# Editing a nanobody against a VOC domain protein

An arginine, long and positively charged, stands out from a helical patch made largely of small and nonpolar residues. This is the site on our target, a VOC domain-containing protein from Actinomycetota, and the binder is a nanobody.

Target sequence: MKLQHVTVPIPHDGGDAARAFYGGLLGLEERDVLPALDPSRFIWFRVGGERELHLMLTDEPPPERPHFCLVTETLEEHAALRARLEGSGVATRDGTQLVGRLRFTCRDPFGNLIELAHLLD

Starting nanobody: QVQLVESGGGLVQAGGSLRLSCAASRSDFRFYVMGWYRQAPGKQRELVADIFTDGGTKYADSVKGRFTIARDNAKNTAYLQMNSLKPEDTAVYYCNALNFSNGALRLWGQGTQVTVSS

Modelled complex:
Amino acid sequence: MKLQHVTVPIPHDGGDAARAFYGGLLGLEERDVLPALDPSRFIWFRVGGERELHLMLTDEPPPERPHFCLVTETLEEHAALRARLEGSGVATRDGTQLVGRLRFTCRDPFGNLIELAHLLD
Amino acid sequence: QVQLVESGGGLVQAGGSLRLSCAASRSDFRFYVMGWYRQAPGKQRELVADIFTDGGTKYADSVKGRFTIARDNAKNTAYLQMNSLKPEDTAVYYCNALNFSNGALRLWGQGTQVTVSS
Repeated sequence: MKLQHVTVPIPHDGGDAARAFYGGLLGLEERDVLPALDPSRFIWFRVGGERELHLMLTDEPPPERPHFCLVTETLEEHAALRARLEGSGVATRDGTQLVGRLRFTCRDPFGNLIELAHLLD
Repeated sequence: QVQLVESGGGLVQAGGSLRLSCAASRSDFRFYVMGWYRQAPGKQRELVADIFTDGGTKYADSVKGRFTIARDNAKNTAYLQMNSLKPEDTAVYYCNALNFSNGALRLWGQGTQVTVSS
């Protein structure tokens, strides 16, 4: 089996900020929500290949510690992304040092925890 | 906080060019993602272009290849060069500034009218 998507909550009025963060700052490509779903309740982004990040517009608060990880293709992209996030006011935190992996965490505008990593071979 | 003042709008014939400017009143301009949005009568406001603090850009598909966003942090100014203008580009253009230090603090300019005649 393969991971096809993850879903995270954002507030009902969070759509513009979400697009600025995920579509703009992180550079993810937005996708159309499937016709059976209400497009006012979801925002979807492509995350490499056929994988997706789904944002659900809801009153549910973001979880404190559950998170997902996005990886960059190159070390240079990893460093540039961290600098872009920090330069735009997003706080970042180093993760525990792991062999073969560079990583840090941040939160989206709503508090969803995100790990950003580069996998060393 | 940042105050934003747009300029450079006006009437132009199809195929023509305009350059919009957005002057910010504060020295913290370099920490903002700058953007241009537009709103035509009876339509929703839509993204035109963003320029990030590192100089990276994003464009709406409808304007790619025709519009260029730029920033000059020394002058606290963002620019939108609009080439090959079409009647469907007619709208009020709004400058926008966004910083993520307190969630997503978004500031808007007053808007400048762009009218493209055929």

All structures and effects on binding here come from computation, not experiment. Numbering runs sequentially along each chain, without an antibody scheme.

The starting binder rests its CDR2 loop near the target's Arg84 and its CDR3 loop against Ala20, Phe21, Leu25, Val90 and Pro109. Each mutant is made from, and compared with, the incumbent, the best design so far. Edited residues are always the binder's, and the residues they touch are the target's.

## Leu98→Phe and Ala104→Phe

In CDR3, Leu98 touches Ala20, while Ala104 touches Ala17 and Pro109. I'm curious: do phenylalanines at both positions leave the target bound more firmly?

Result: Yes, far more firmly, by prediction. This mutant becomes the incumbent.

Phe98 adds Leu25, Phe104 lies across Asp16, Ala17 and Ala20, and the binder's Arg106 gains a salt bridge to the target's Asp16. Broad rings probably cover this helical surface better, though neither edit can take the credit alone.

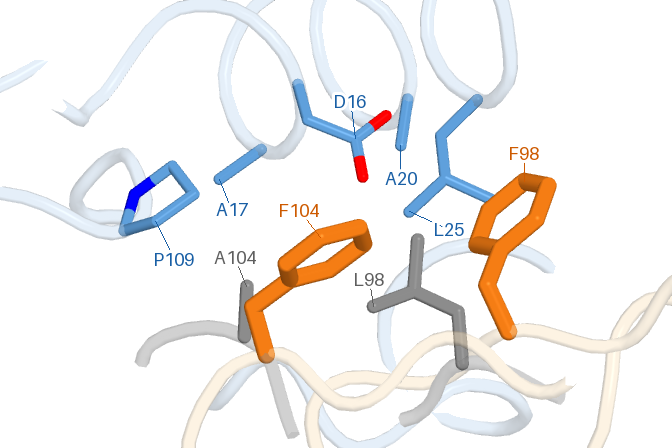
Leu98→Phe and Ala104→Phe near Asp16, Ala17, Ala20, Leu25 and Pro109, with old side chains gray, new ones orange and target residues blue. Throughout, dashed lines are the polar contacts of just the one model drawn; the text follows the consensus of the predictions, so the two can differ.

## Phe100→Met

Phe100 in CDR3 nestles among Ala20, Phe21, Leu25, Val90 and Pro109, and its backbone hydrogen-bonds to that of Ser88. Does methionine make the binder stickier?

Result: No, it is predicted to be less sticky. The incumbent stays.

Met100 keeps the hydrogen bond and picks up Gly89, but loses Ala20, Phe21 and Leu25. A thin, flexible chain seems to fill this nonpolar pocket less completely than a ring.

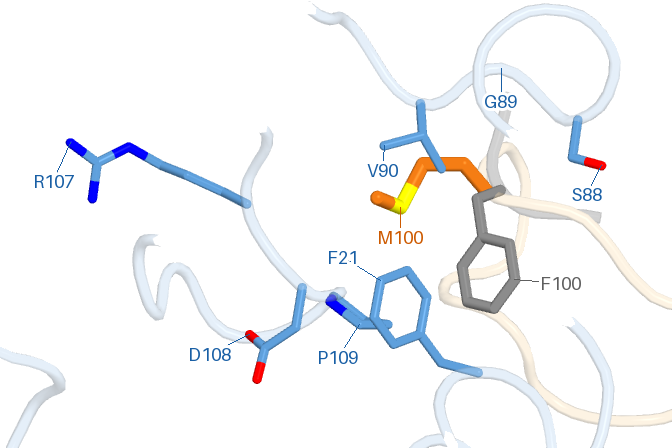
Phe100→Met near the target's Phe21, Ser88, Val90 and Pro109.

## Val33→Ala

Val33 in CDR1 only grazes Leu25 and Ser88. What happens to binding when it shrinks to alanine?

Result: Predicted binding stays about level, and Val33 is retained.

Ala33 makes no lasting contact, which suggests that the valine contributes little.

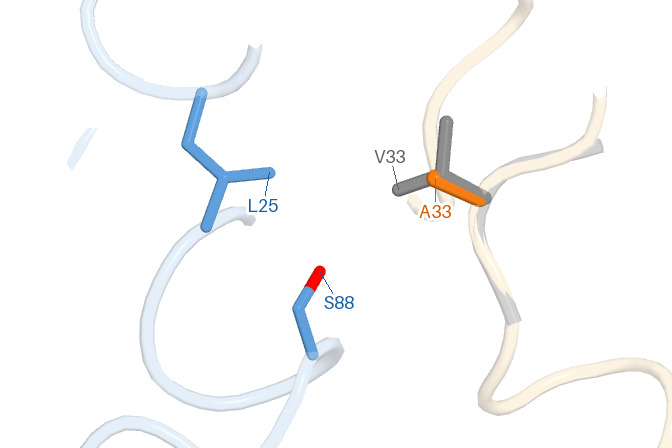
Val33→Ala near the target's Leu25 and Ser88.

## Asp54→Asn and Phe100→Leu

Asp54 in CDR2 forms a salt bridge with Arg84, and Phe100 occupies the nonpolar pocket. Do asparagine and leucine hold the target more firmly?

Result: No, far less firmly in the model. Both edits are dropped.

No reliable docked arrangement emerges. Losing the charge, the ring or both could be responsible.

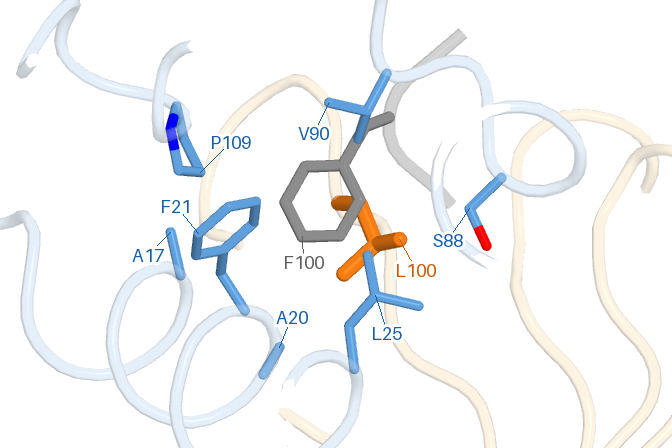
Phe100→Leu near the target's Ala20, Phe21, Leu25, Val90 and Pro109.

## Val33→Arg

Val33 sits at the fringe of Leu25 and Ser88. Does arginine there make the binder stickier?

Result: No, it is computed to be far less sticky. The incumbent stands.

The binder cannot be placed with confidence. Since alanine is tolerated, a long, charged side chain probably crowds the interface.

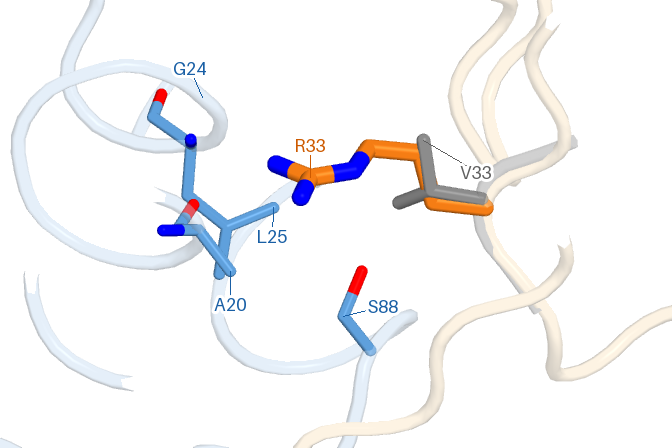
Val33→Arg, overlaid on the earlier design's pose, near the target's Ala20, Gly24, Leu25 and Ser88.

## Asn99→Thr

In the incumbent, Asn99 of CDR3 just brushes Ser88. What happens to binding with threonine there?

Result: Predicted binding improves, and this mutant takes over as incumbent.

Thr99 hydrogen-bonds to the backbone of the target's Ser88, as does the backbone of the binder's Ser101. The short, branched threonine may settle the loop against this helix end, outweighing the loss of the binder's Asp54 salt bridge to Arg84.

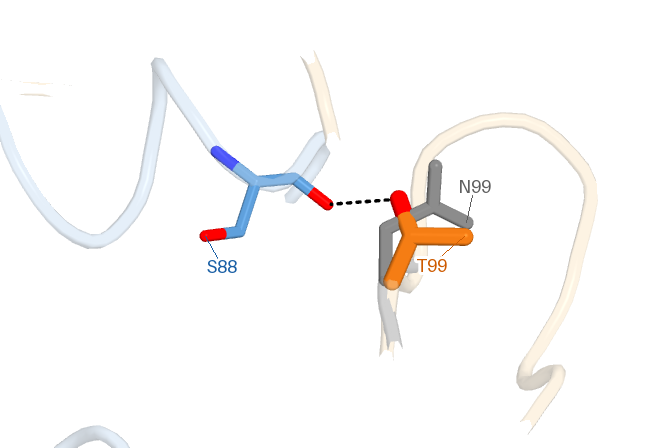
Asn99→Thr beside the target's Ser88.

## Phe31→Tyr and Phe104→Leu

Phe31 in CDR1 skims Gly87 and Ser88, while Phe104 covers Asp16, Ala17 and Ala20. Do tyrosine and leucine give a firmer grip?

Result: No, the predicted grip is far weaker. Neither edit is kept.

Tyr31 remains peripheral and Leu104 loses Ala20, although the binder's Asp54 regains its salt bridge. Reduced coverage of the helix is a plausible cause, but the two edits are not separated.

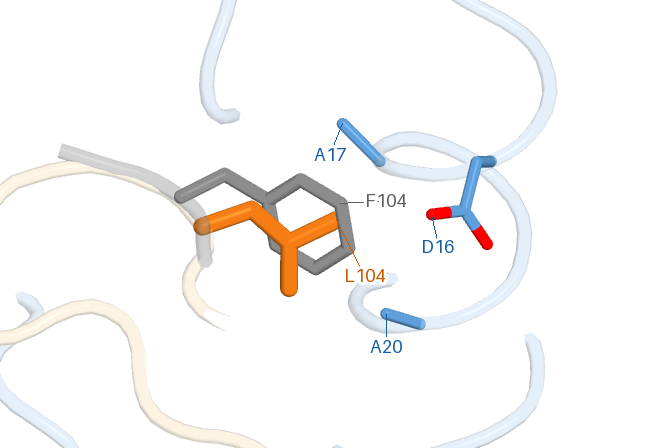
Phe104→Leu near the target's Asp16, Ala17 and Ala20.

## Phe100→Pro

Phe100 both fills the pocket and bonds to the Ser88 backbone. Is the binder stickier with proline?

Result: No, far less sticky, according to the prediction. Phe100 stays.

The model finds no dependable binding position. Proline is small, restricts the loop and lacks a backbone NH, so it could compromise both packing and hydrogen bonding.

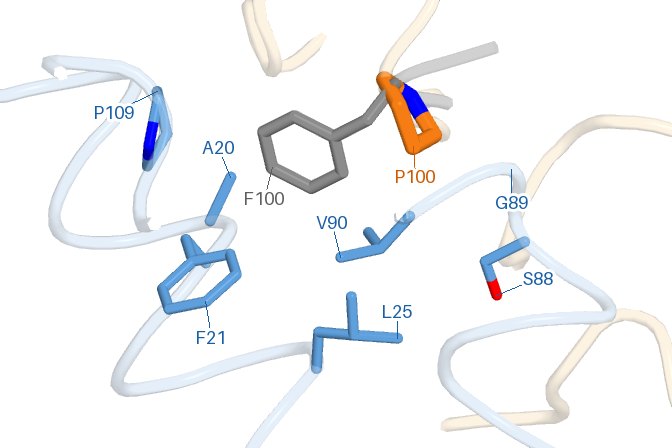
Phe100→Pro near the target's Phe21, Leu25, Ser88, Val90 and Pro109.

## Ser101→Arg

Ser101 in CDR3 meets Ser88 backbone to backbone. How does binding respond to arginine?

Result: It is expected to stay about level. The incumbent is unchanged.

Arg101 makes the same hydrogen bond and adds nothing. The main chain apparently does the work here.

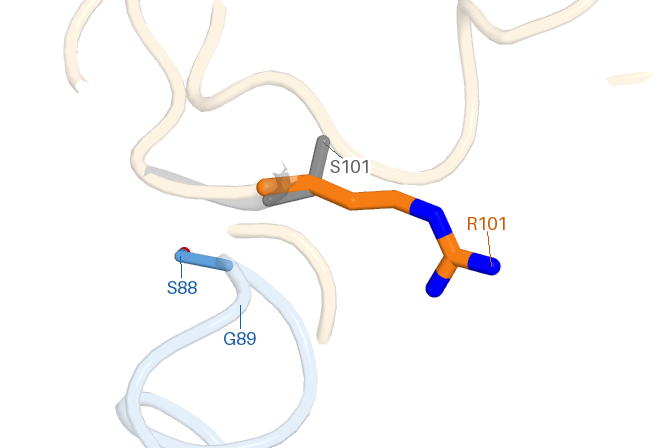
Ser101→Arg near the target's Ser88 and Gly89.

## Phe31→Met

Phe31 has only glancing contact with Gly87 and Ser88. I wonder, does methionine leave the target bound more firmly?

Result: No, about as firmly in the model. Phe31 is retained.

Met31 lightly brushes the stretch from Glu86 to Gly89, and the binder's Asp54 settles against Arg84. Position 31 seems too marginal for this swap to matter.

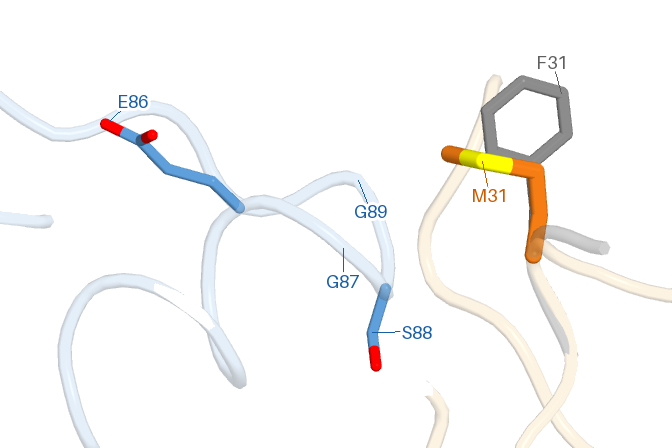
Phe31→Met near the target's Glu86, Gly87, Ser88 and Gly89.

## Phe100→Ile

The Phe100 ring spans the pocket from Phe21 and Leu25 to Val90 and Pro109. Does isoleucine make the binder stickier?

Result: No, it is predicted to be far less sticky. The edit is discarded.

No convincing complex forms in the model. Isoleucine is hydrophobic but shorter and branched near the backbone, so the pocket likely needs the right shape as well as a nonpolar occupant.

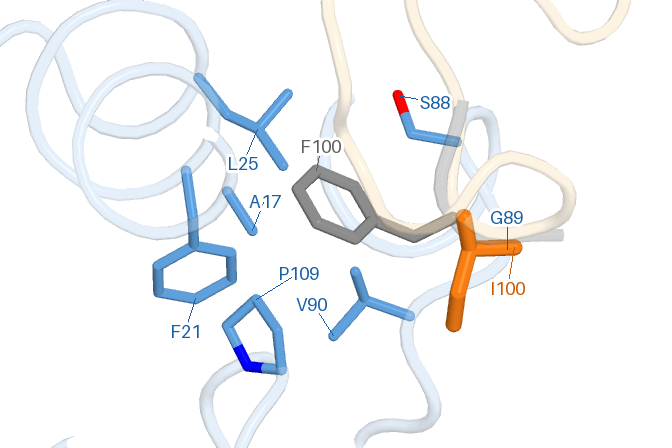
Phe100→Ile near the target's Phe21, Leu25, Val90 and Pro109.

## Asp54→Thr and Phe98→His

Asp54 now only grazes Ala80, Ala83 and Arg84, while Phe98 rests on Ala20 and Leu25. What happens to binding with threonine and histidine?

Result: Predicted binding deteriorates sharply. The incumbent holds.

The binder's placement becomes uncertain. Threonine removes the charge near Arg84 and histidine brings polarity to a nonpolar surface, and either might be the cause.

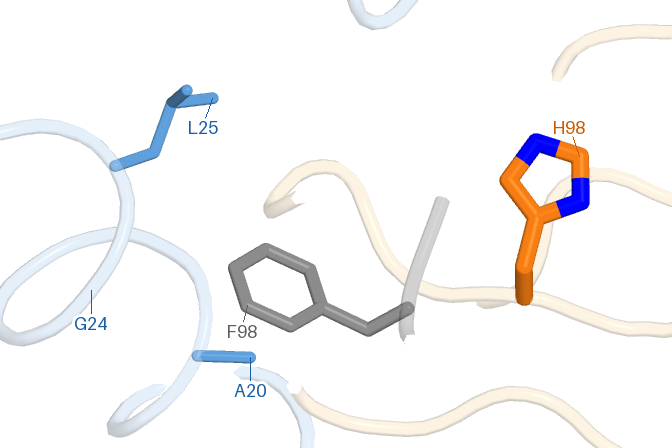
Phe98→His near the target's Ala20, Gly24 and Leu25.

## Asp54→Glu

Asp54 lies near Ala80, Ala83 and Arg84 without a salt bridge. Does glutamate leave the target bound more firmly?

Result: Yes, more firmly, as modelled. This mutant is the new incumbent.

Glu54 lies against Ala83 and Arg84 and restores the salt bridge. Its extra methylene probably gives the same negative charge the reach it needs.

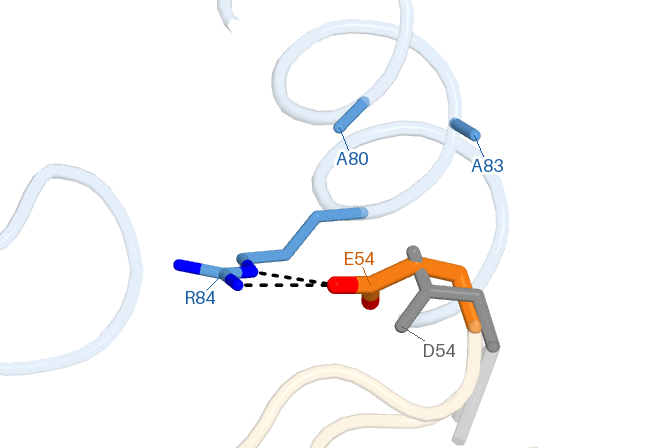
Asp54→Glu near the target's Ala80, Ala83 and Arg84.

## Thr53→Asn

Thr53 in CDR2 sits against Gly87. Does asparagine make the binder stickier?

Result: No, it is expected to be less sticky. Thr53 stays.

Asn53 keeps that contact and hydrogen-bonds to the Gly87 backbone, while the binder's Lys58 bonds to the backbone of the target's Gly23. These added contacts do not explain the decline.

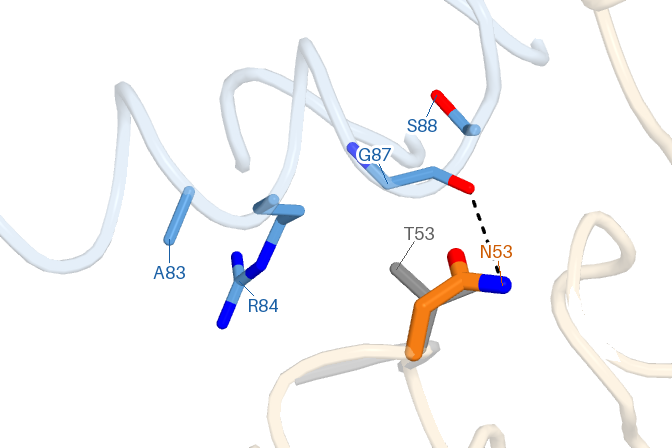
Thr53→Asn near the target's Ala83, Arg84, Gly87 and Ser88.

## Glu54→Ile and Lys58→Ser

Glu54 pairs with Arg84, and Lys58, also in CDR2, has only a faint contact with Gly23. What becomes of binding with isoleucine and serine?

Result: Computed binding deteriorates greatly. Both edits are set aside.

No trustworthy pose is found. Isoleucine cannot form the salt bridge, making it the likelier culprit, though Ser58 may contribute.

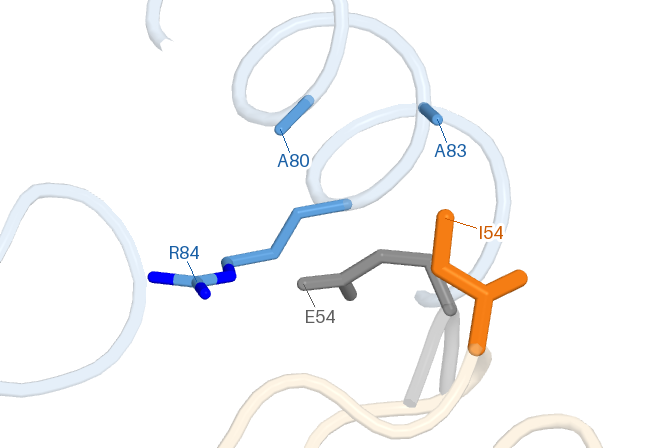
Glu54→Ile, overlaid on the earlier design's pose, near the target's Ala80, Ala83 and Arg84.

## Glu54→Leu

Glu54 offers packing against Ala83 and a charge for Arg84. Does leucine alone hold the target more firmly?

Result: No, far less firmly, by prediction. Glu54 remains.

The binder shifts, and Leu54 has no stable contact. The binder's Phe52 loses the target's Gly24, and Thr99 loses its hydrogen bond to Ser88. An acidic side chain here therefore seems to help position the whole interface.

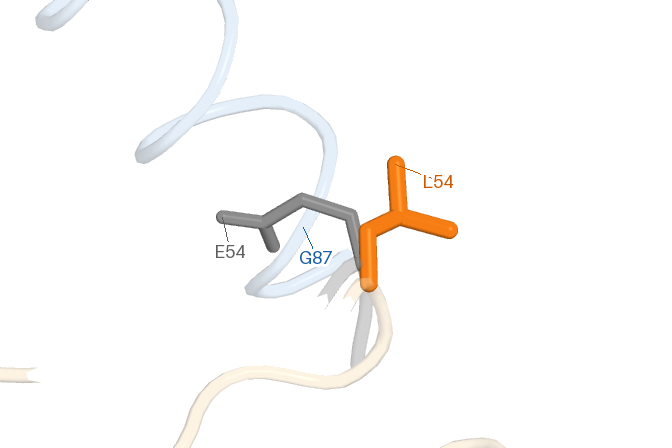
Glu54→Leu near the target's Gly87, with the old binder overlaid on the new pose.

## Glu54→Lys and Phe100→Tyr

Glu54 bridges to Arg84, and Phe100 sits in the nonpolar pocket. Do lysine and tyrosine make the binder stickier?

Result: No, the model makes it far less sticky. The incumbent stays.

The complex has no well-defined arrangement. Lysine may repel Arg84 and the tyrosine hydroxyl may suit the pocket poorly, but their effects cannot be told apart.

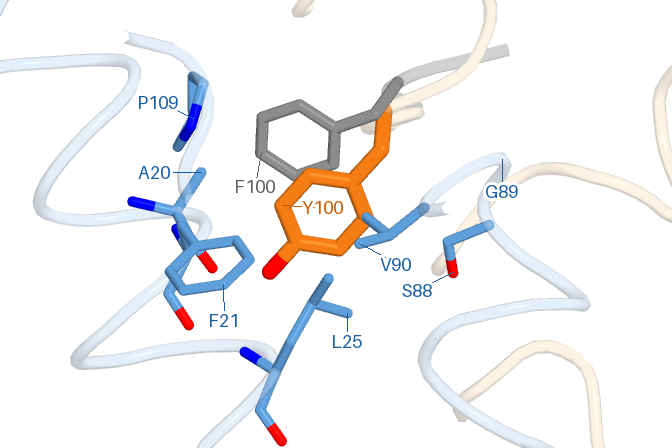
Phe100→Tyr, overlaid on the earlier design's pose, near the target's Phe21, Leu25, Val90 and Pro109.

## What this target wants from a binder

The best design carries Asp54→Glu, Leu98→Phe, Asn99→Thr and Ala104→Phe. It is predicted to bind far better than the start, with a confidently modelled interface.

Final nanobody: QVQLVESGGGLVQAGGSLRLSCAASRSDFRFYVMGWYRQAPGKQRELVADIFTEGGTKYADSVKGRFTIARDNAKNTAYLQMNSLKPEDTAVYYCNAFTFSNGFLRLWGQGTQVTVSS

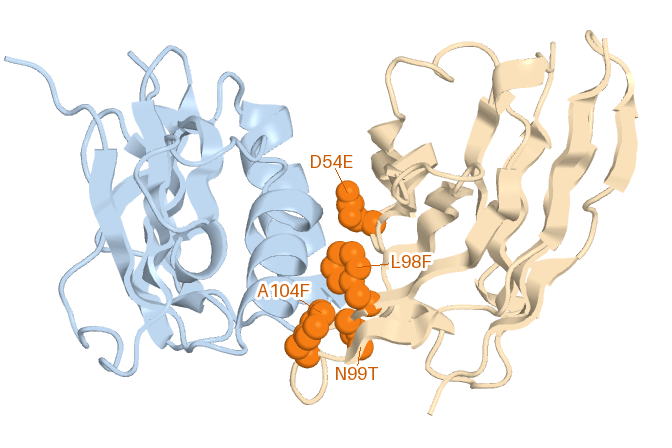
The final complex, with the target pale blue, the binder pale orange and side chains that differ from the start as orange spheres.

The predictions favor phenylalanine at binder position 100, in the pocket formed by the target's Ala20, Phe21, Leu25, Val90 and Pro109. They also favor phenylalanines at 98 and 104, supported as a pair, covering the target surface from Asp16 to Leu25. The binder's Arg106 adds a salt bridge to Asp16.

Around the target's Arg84 and Ser88, they favor glutamate at binder position 54 for the salt bridge, threonine at 99 for a hydrogen bond, and threonine over asparagine at 53. The binder's Phe52, never edited, packs against Gly24, Leu25 and Arg84. Binder positions 100 and 101 meet Ser88 through their backbones, and there is some latitude at 101 and 31.

The predictions argue against nonaromatic replacements at binder position 100, giving up the negative charge at 54, and a large, charged side chain at 33.